An exposed strand edge offers backbone hydrogen bonds that water can also supply, so a binder has to match the surrounding side chains as well. On the IRS-type PTB domain of human insulin receptor substrate 2 (IRS-2), those surroundings mix aromatic rings, charged groups and the flank of a helix.

Target sequence: YREVWQVNLKPKGLGQSKNLTGVYRLCLSARTIGFVKLNCEQPSVTLQLMNIRRCGHSDSFFFIEVGRSAVTGPGELWMQADDSVVAQNIHETILEAMKALKELF

Starting 69-residue minibinder: EELLIFFMYDADNDEYYLEAYILDESGDPVSVTFEIIEEEGNLLRLELYIYDEDGNLTGTYDVYYRRRQ

The two are predicted to dock like this:
């Protein structure tokens, strides 16, 4: 993975409907983000960056919405980072990765 | 009642925008309507509008948001 952060997935949107709640490692690769439970090697879910329709941050919160092509189906993932600096860094790093993909192909 | 102003990115349109939320008693974000009523450099004055189920305005809040660089 290129970047890894610890996030707390909230029981809202896909977190509730897909039972993706609690503390995860958010793992960024060139084309994907993966959510991996602590002490697990395999991701619980892997989402393509190209399927992210919108994302945002406020204070310690980070949010993404994925479209109908996502492995989860369409919906929102809400999460909290340790603080607002981490949440902003997650958002900016993911934005950079999303834009780099659009430029390559 | 904690107010959150999200800095948002829309990948489909390559646009940045703001969304406003308040946290309910359980800490869950609930979206609220707002307008930008003043802008001076990086400082925005937002006016948030609270409506009931019938569409009646029941409350307003003025808040300031500073854009990050």
């Amino acid at each position: 993975y290129r970047e890894v952060w610890q996030v707390n997935l909230k029981p809202k949107g896909l977190g509730q409907s897909k039972n993706l709640t609690g503390v995860y490692r958010l793992c960024l690769s060139a084309r994907t983000i993966g959510f991996v439970k602590l002490n697990c090697e395999q991701p619980s879910v892997t989402l393509q960056l190209m399927n992210i329709r919108r994302c945002g941050h406020s204070d310690s919160f980070f949010f993404i919405e994925v479209g109908r092509s996502a492995v989860t189906g369409p919906g929102e993932l809400w999460m909290q980072a340790d603080d607002s600096v981490v949440a902003q860094n997650i958002h900016e790093t993911i934005l950079e990765a999303m834009k780099a993909l659009k430029e390559l192909f | 009642e904690e107010l959150l102003i999200f800095f948002m990115y829309d990948a489909d349109n390559d646009e940045y925008y703001l969304e406003a939320y308040i946290l309910d008693e359980s800490g869950d974000p609930v979206s609220v309507t707002f307008e930008i009523i003043e802008e001076e450099g990086n400082l925005l004055r937002l006016e948030l509008y609270i409506y009931d189920e019938d569409g009646n305005l029941t409350g307003t809040y003025d808040v300031y948001y500073r854009r990050r660089q």

All structures here are computed, and every statement about binding is a prediction from a modeled interface, not a measurement.

The binder's first strand pairs with the target strand running from R53 to S58. Binder F6 and M8 face the side bearing target F61, F63 and W78, while binder Y9 reaches the helix.

Trial 1 makes Y17W and R68S. Binder Y17, on strand 2, hydrogen bonds to target R54, and loop residue R68 lies against target Q88 and hydrogen bonds to it. The variant is predicted to bind far more weakly. No reliable pose emerges, so the contacts cannot show whether the bulkier ring or the shortened side chain is responsible.

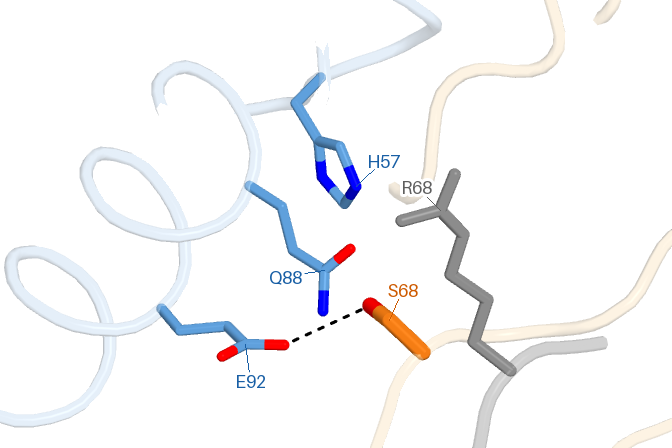
R68S near target H57, Q88 and E92, with the old side chain gray, the new one orange and target residues blue. Each close-up shows one of several predicted models, with close polar atoms joined by dashes; the description keeps to bonds found in a majority of the models.

Trial 2 combines F7D with T60I. Binder F7 pairs its backbone with target H57 and also rests against that residue, while T60, on strand 6, has no steady contact. The pair is expected to enhance affinity slightly and enters the parent sequence, the best design so far. D7 keeps the backbone bond without the packing, and binder F6 gains target F63, although binder D14 and Y17 lose their polar links to target K99 and R54. Backbone pairing may matter more than a ring at position 7.

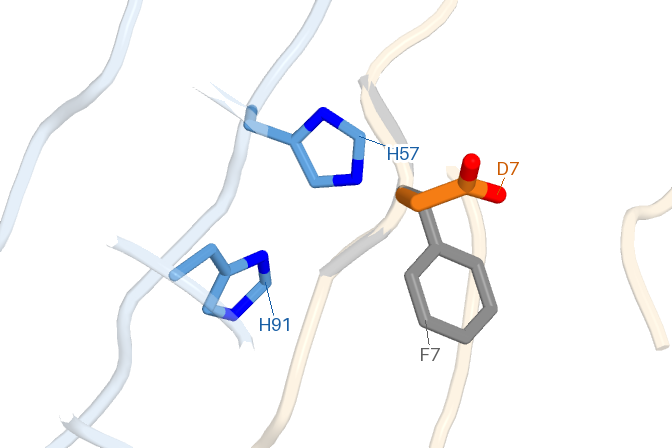
F7D beside target H57 and H91.

Trial 3 applies D7F and D28N. Binder D7 makes only its backbone bond to target H57, and D28, on strand 3, has no steady partner. This design is expected to be a weaker binder and is dropped. The ring again lies on H57, but binder F6 loses target G56 and F63, and P29 loses its backbone bond to target K12. Phenylalanine may disturb its neighbor's fit, though neither substitution is isolated.

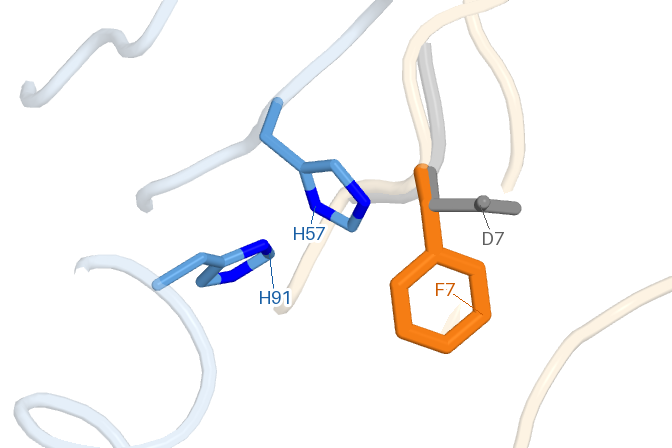
D7F beside target H57 and H91.

Trial 4 introduces Y9E and P29Y. Binder Y9 pairs with the backbone of target C55 and nestles against C55, L95, M98 and K99. Binder P29, on strand 3, touches target K12 and W78 and bonds to K12 through its backbone. The substitutions are predicted to weaken binding greatly, and no dependable complex is modeled. Putting a carboxylate against a largely nonpolar helix face is a plausible cause, but the larger residue at 29 could contribute.

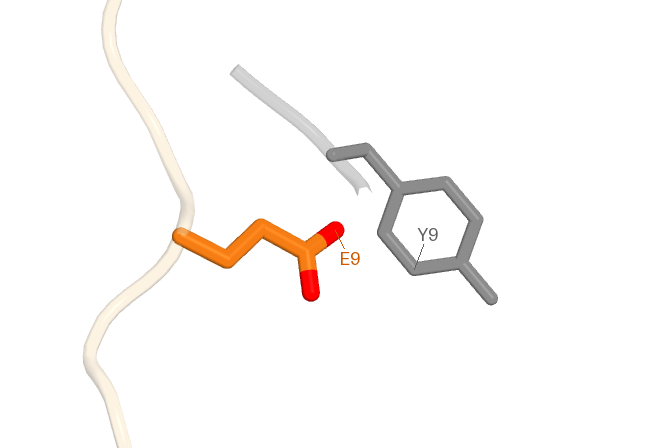
Y9E, with the old binder overlaid on the new pose and no target residue near enough to draw.

Trial 5 makes E1Q, D28N and P29I. Of the three binder residues, only P29 steadily touches the target, at K12 and W78. Predicted affinity is about unchanged, and the parent sequence stands. I29 keeps the proline's contacts and adds target F61, while binder Y9 gains a hydrogen bond to target K102 and R68 a salt bridge to target E92. Isoleucine appears to fit, but the added contacts bring no net benefit here.

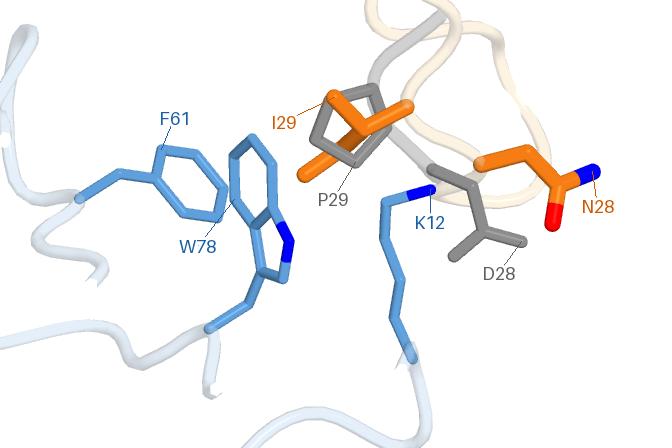
P29I and D28N with target K12, F61 and W78.

Trial 6 joins D7F, D12V and R68K. Binder D7 pairs with target H57, loop residue D12 forms a salt bridge with target R53, and R68 hydrogen bonds to target Q88. The variant is predicted to bind about as tightly as the parent sequence and is not kept. F7 regains its packing, V12 leans on R53, and K68 only grazes Q88. Binder Y9, D14 and Y16 gain contacts with the target helix, which may offset the lost salt bridge and the separation of binder F6 from target F63.

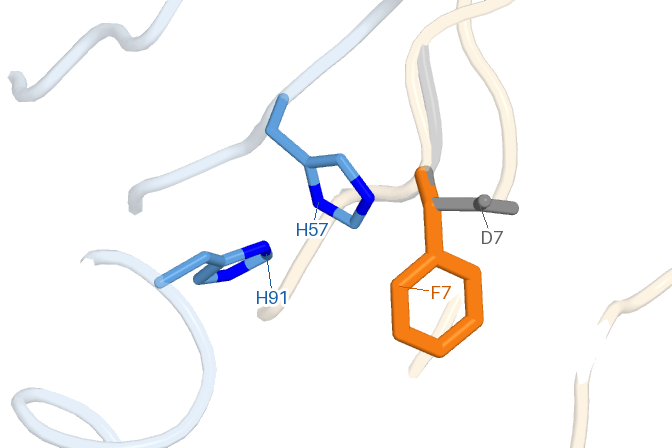
D7F with target H57 and H91.

Trial 7 brings F6T, Y9M and A11W. Binder F6 covers target G56, H57, S58, F61, F63 and W78, and Y9 spans target C55 and the helix. In the following loop, A11 bonds through its backbone to target R53 and K102. The result is expected to be a much weaker binder, and it cannot be placed with confidence. Losing two well-packed rings could explain this, as could crowding by tryptophan in the loop.

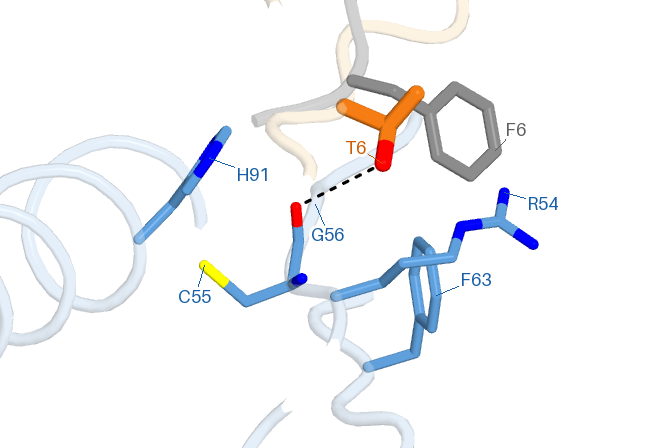
F6T with target R54, C55, G56, F63 and H91, the old binder overlaid on the new pose.

Trial 8 makes I22V, P29I and S31P. Binder P29 sits against target K12 and W78, whereas I22 and S31, on strands 2 and 3, make no lasting contact. This variant is predicted to bind more tightly and becomes the parent sequence. I29 again reaches target F61. Since the same contact brought no net gain in trial 5, V22 or P31 may help indirectly by adjusting the binder's sheet.

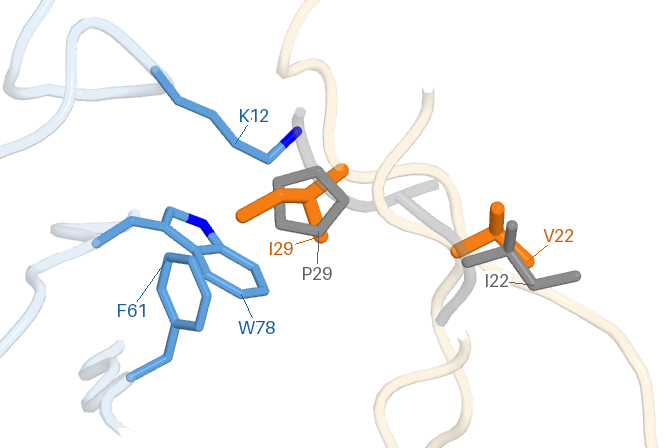
P29I and I22V with target K12, F61 and W78.

Trial 9 combines I5Y, Y9Q and Y16V. The backbone of binder I5 bonds to target S58, Y9 lies against target C55 and the helix, and Y16, on strand 2, hydrogen bonds to target K99. Together they are expected to reduce affinity sharply. No trustworthy pose results, as with both earlier replacements of Y9. That pattern suggests the helix face needs the aromatic ring, although Y9 never changes alone.

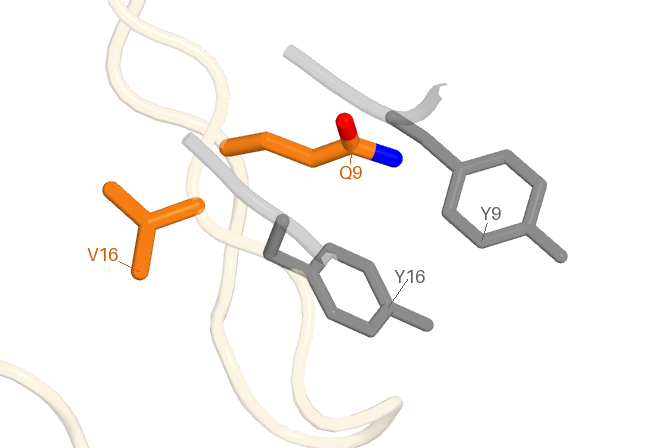
Y9Q and Y16V, with the old binder overlaid on the new pose and no target residue near enough to draw.

Trial 10 alters strand 2 with E19Q and L23A. Binder E19 forms a salt bridge with target R54, and L23 touches target F61. Binding is predicted to weaken. Neither new residue holds a steady contact, and binder I29 also loses F61. Removing both a charge pair and nonpolar cover probably outweighs the polar contacts that binder Y17 and R68 gain.

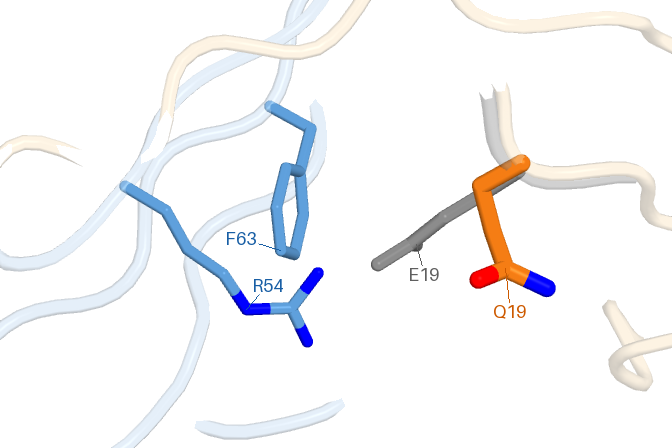
E19Q beside target R54 and F63.

Trial 11 applies F6L, M8V and Y21F. Binder F6 spans the target strand and aromatic patch, M8 lies across target R54, C55, G56 and F63, and Y21 touches target W78. The design is predicted to bind far more weakly. F21 retains W78, but L6 misses target F61, V8 misses C55 and G56, and binder D7 loses its backbone bond to target H57. The smaller side chains likely underfill the surface and loosen the strand pairing, despite remaining hydrophobic.

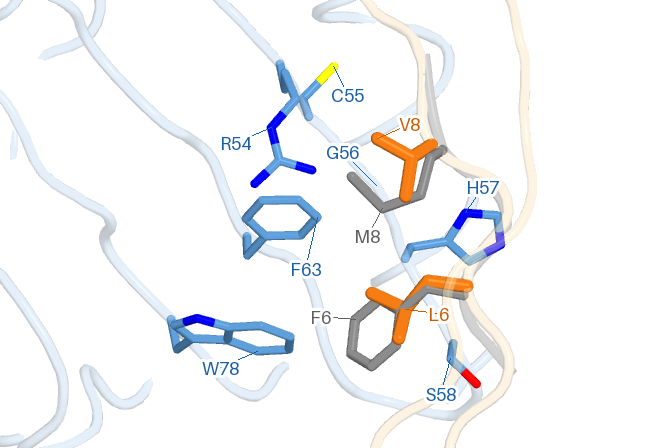
F6L and M8V with target R54, C55, G56, H57, S58, F63 and W78.

Trial 12 pairs D28N with Y65H, on binder strands 3 and 6, where neither old residue steadily meets the target. The substitutions are predicted to strengthen binding, and both are carried forward. Neither new residue gains a partner, and binder I29 loses target F61, so the contacts do not explain the gain. D28N has now accompanied a loss, a tie and a gain, leaving its own effect uncertain.

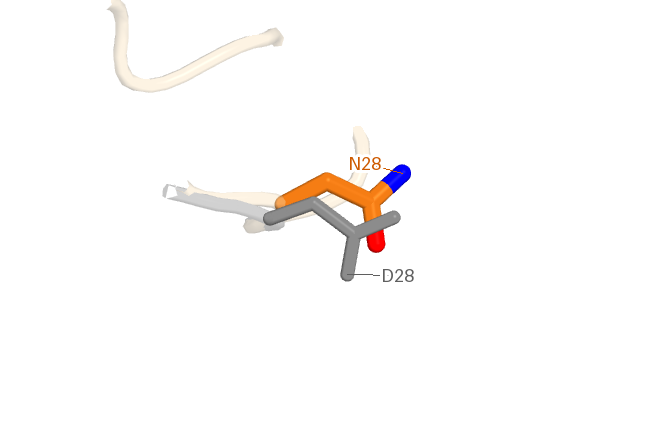
D28N, with no target residue near enough to draw.

Trial 13 makes D12V, I29P and R68K. Binder D12 forms its salt bridge with target R53, I29 contacts target K12 and W78, and R68 rests on target H57 and Q88. The variant is expected to be a weaker binder. V12 touches R53 without the charge pair, P29 lacks the backbone bond to K12, K68 retains only H57, and binder F6 loses target F63. Because D12V and R68K were tolerated in trial 6, proline is a reasonable suspect, though the backgrounds differ.

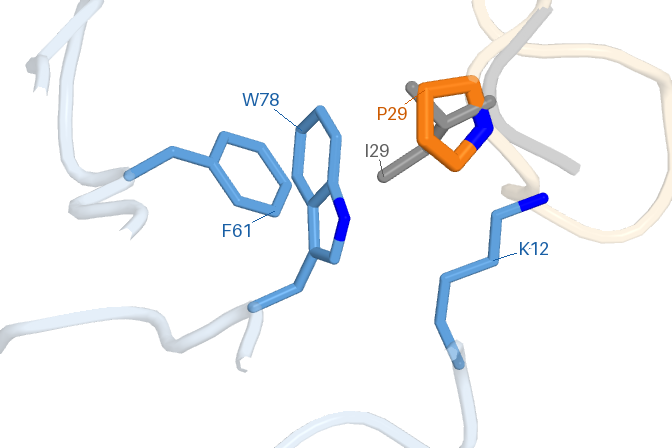
I29P with target K12, F61 and W78.

Trial 14 introduces E2Q, E35D and E47R. Binder E2, on strand 1, holds its negative charge close to target D59, while E35 and E47, on strands 4 and 5, lack steady contacts. The design is predicted to bind slightly more tightly and becomes the parent sequence. Q2 hydrogen bonds to D59, and the other two still have no partner. Trading repulsion for a hydrogen bond is the simplest explanation, although overall charge also changes.

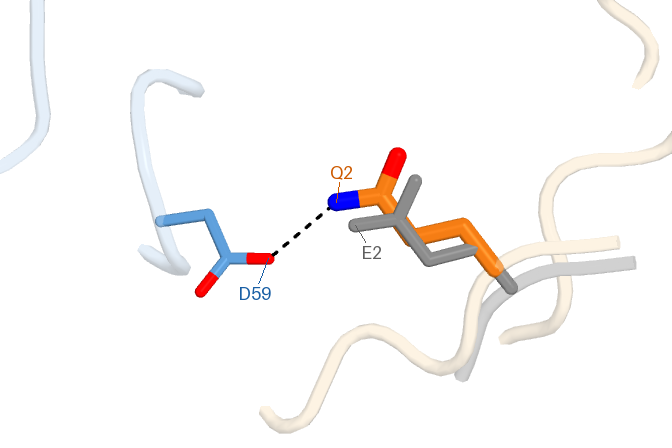
E2Q beside target D59.

That design is the best overall, with a confidently modeled interface, and it is expected to be a far stronger binder than the start. It carries E2Q, F7D, I22V, D28N, P29I, S31P, E35D, E47R, T60I and Y65H.

Final sequence: EQLLIFDMYDADNDEYYLEAYVLDESGNIVPVTFDIIEEEGNLLRLRLYIYDEDGNLTGIYDVYHRRRQ

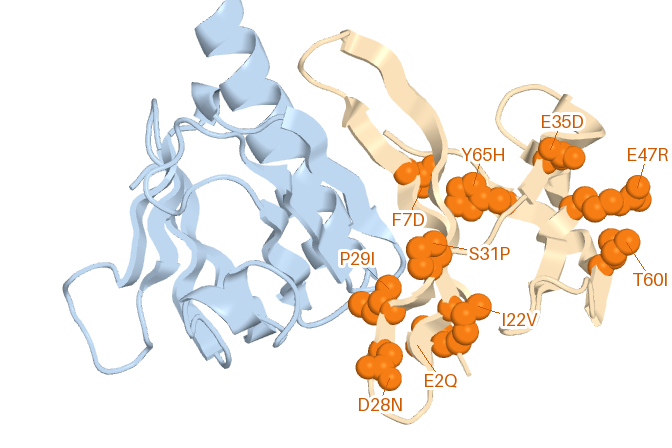
The whole final complex, with the target pale blue, the binder pale orange and side chains that differ from the start as orange spheres.

The predictions favor a binder whose backbone at positions 5, 7, 9 and 11 bonds along target R53 to S58, backed by large side chains on both faces. Binder F6 and M8 cover the strand and aromatic patch, and Y9 covers the helix at target L95 and M98, while position 7 needs no ring. Binder Y21, L23 and I29 extend the nonpolar cover over target F61 and W78. At the rim, the models favor an acid at binder 19 for target R54 and a neutral amide at binder 2 beside target D59. Evidence for keeping binder D12 and R68 is more mixed. The changes to avoid are shrinking positions 6 and 8, replacing the ring at 9, and removing the charge at 19 along with the bulk at 23, each inferred from substitutions made in groups.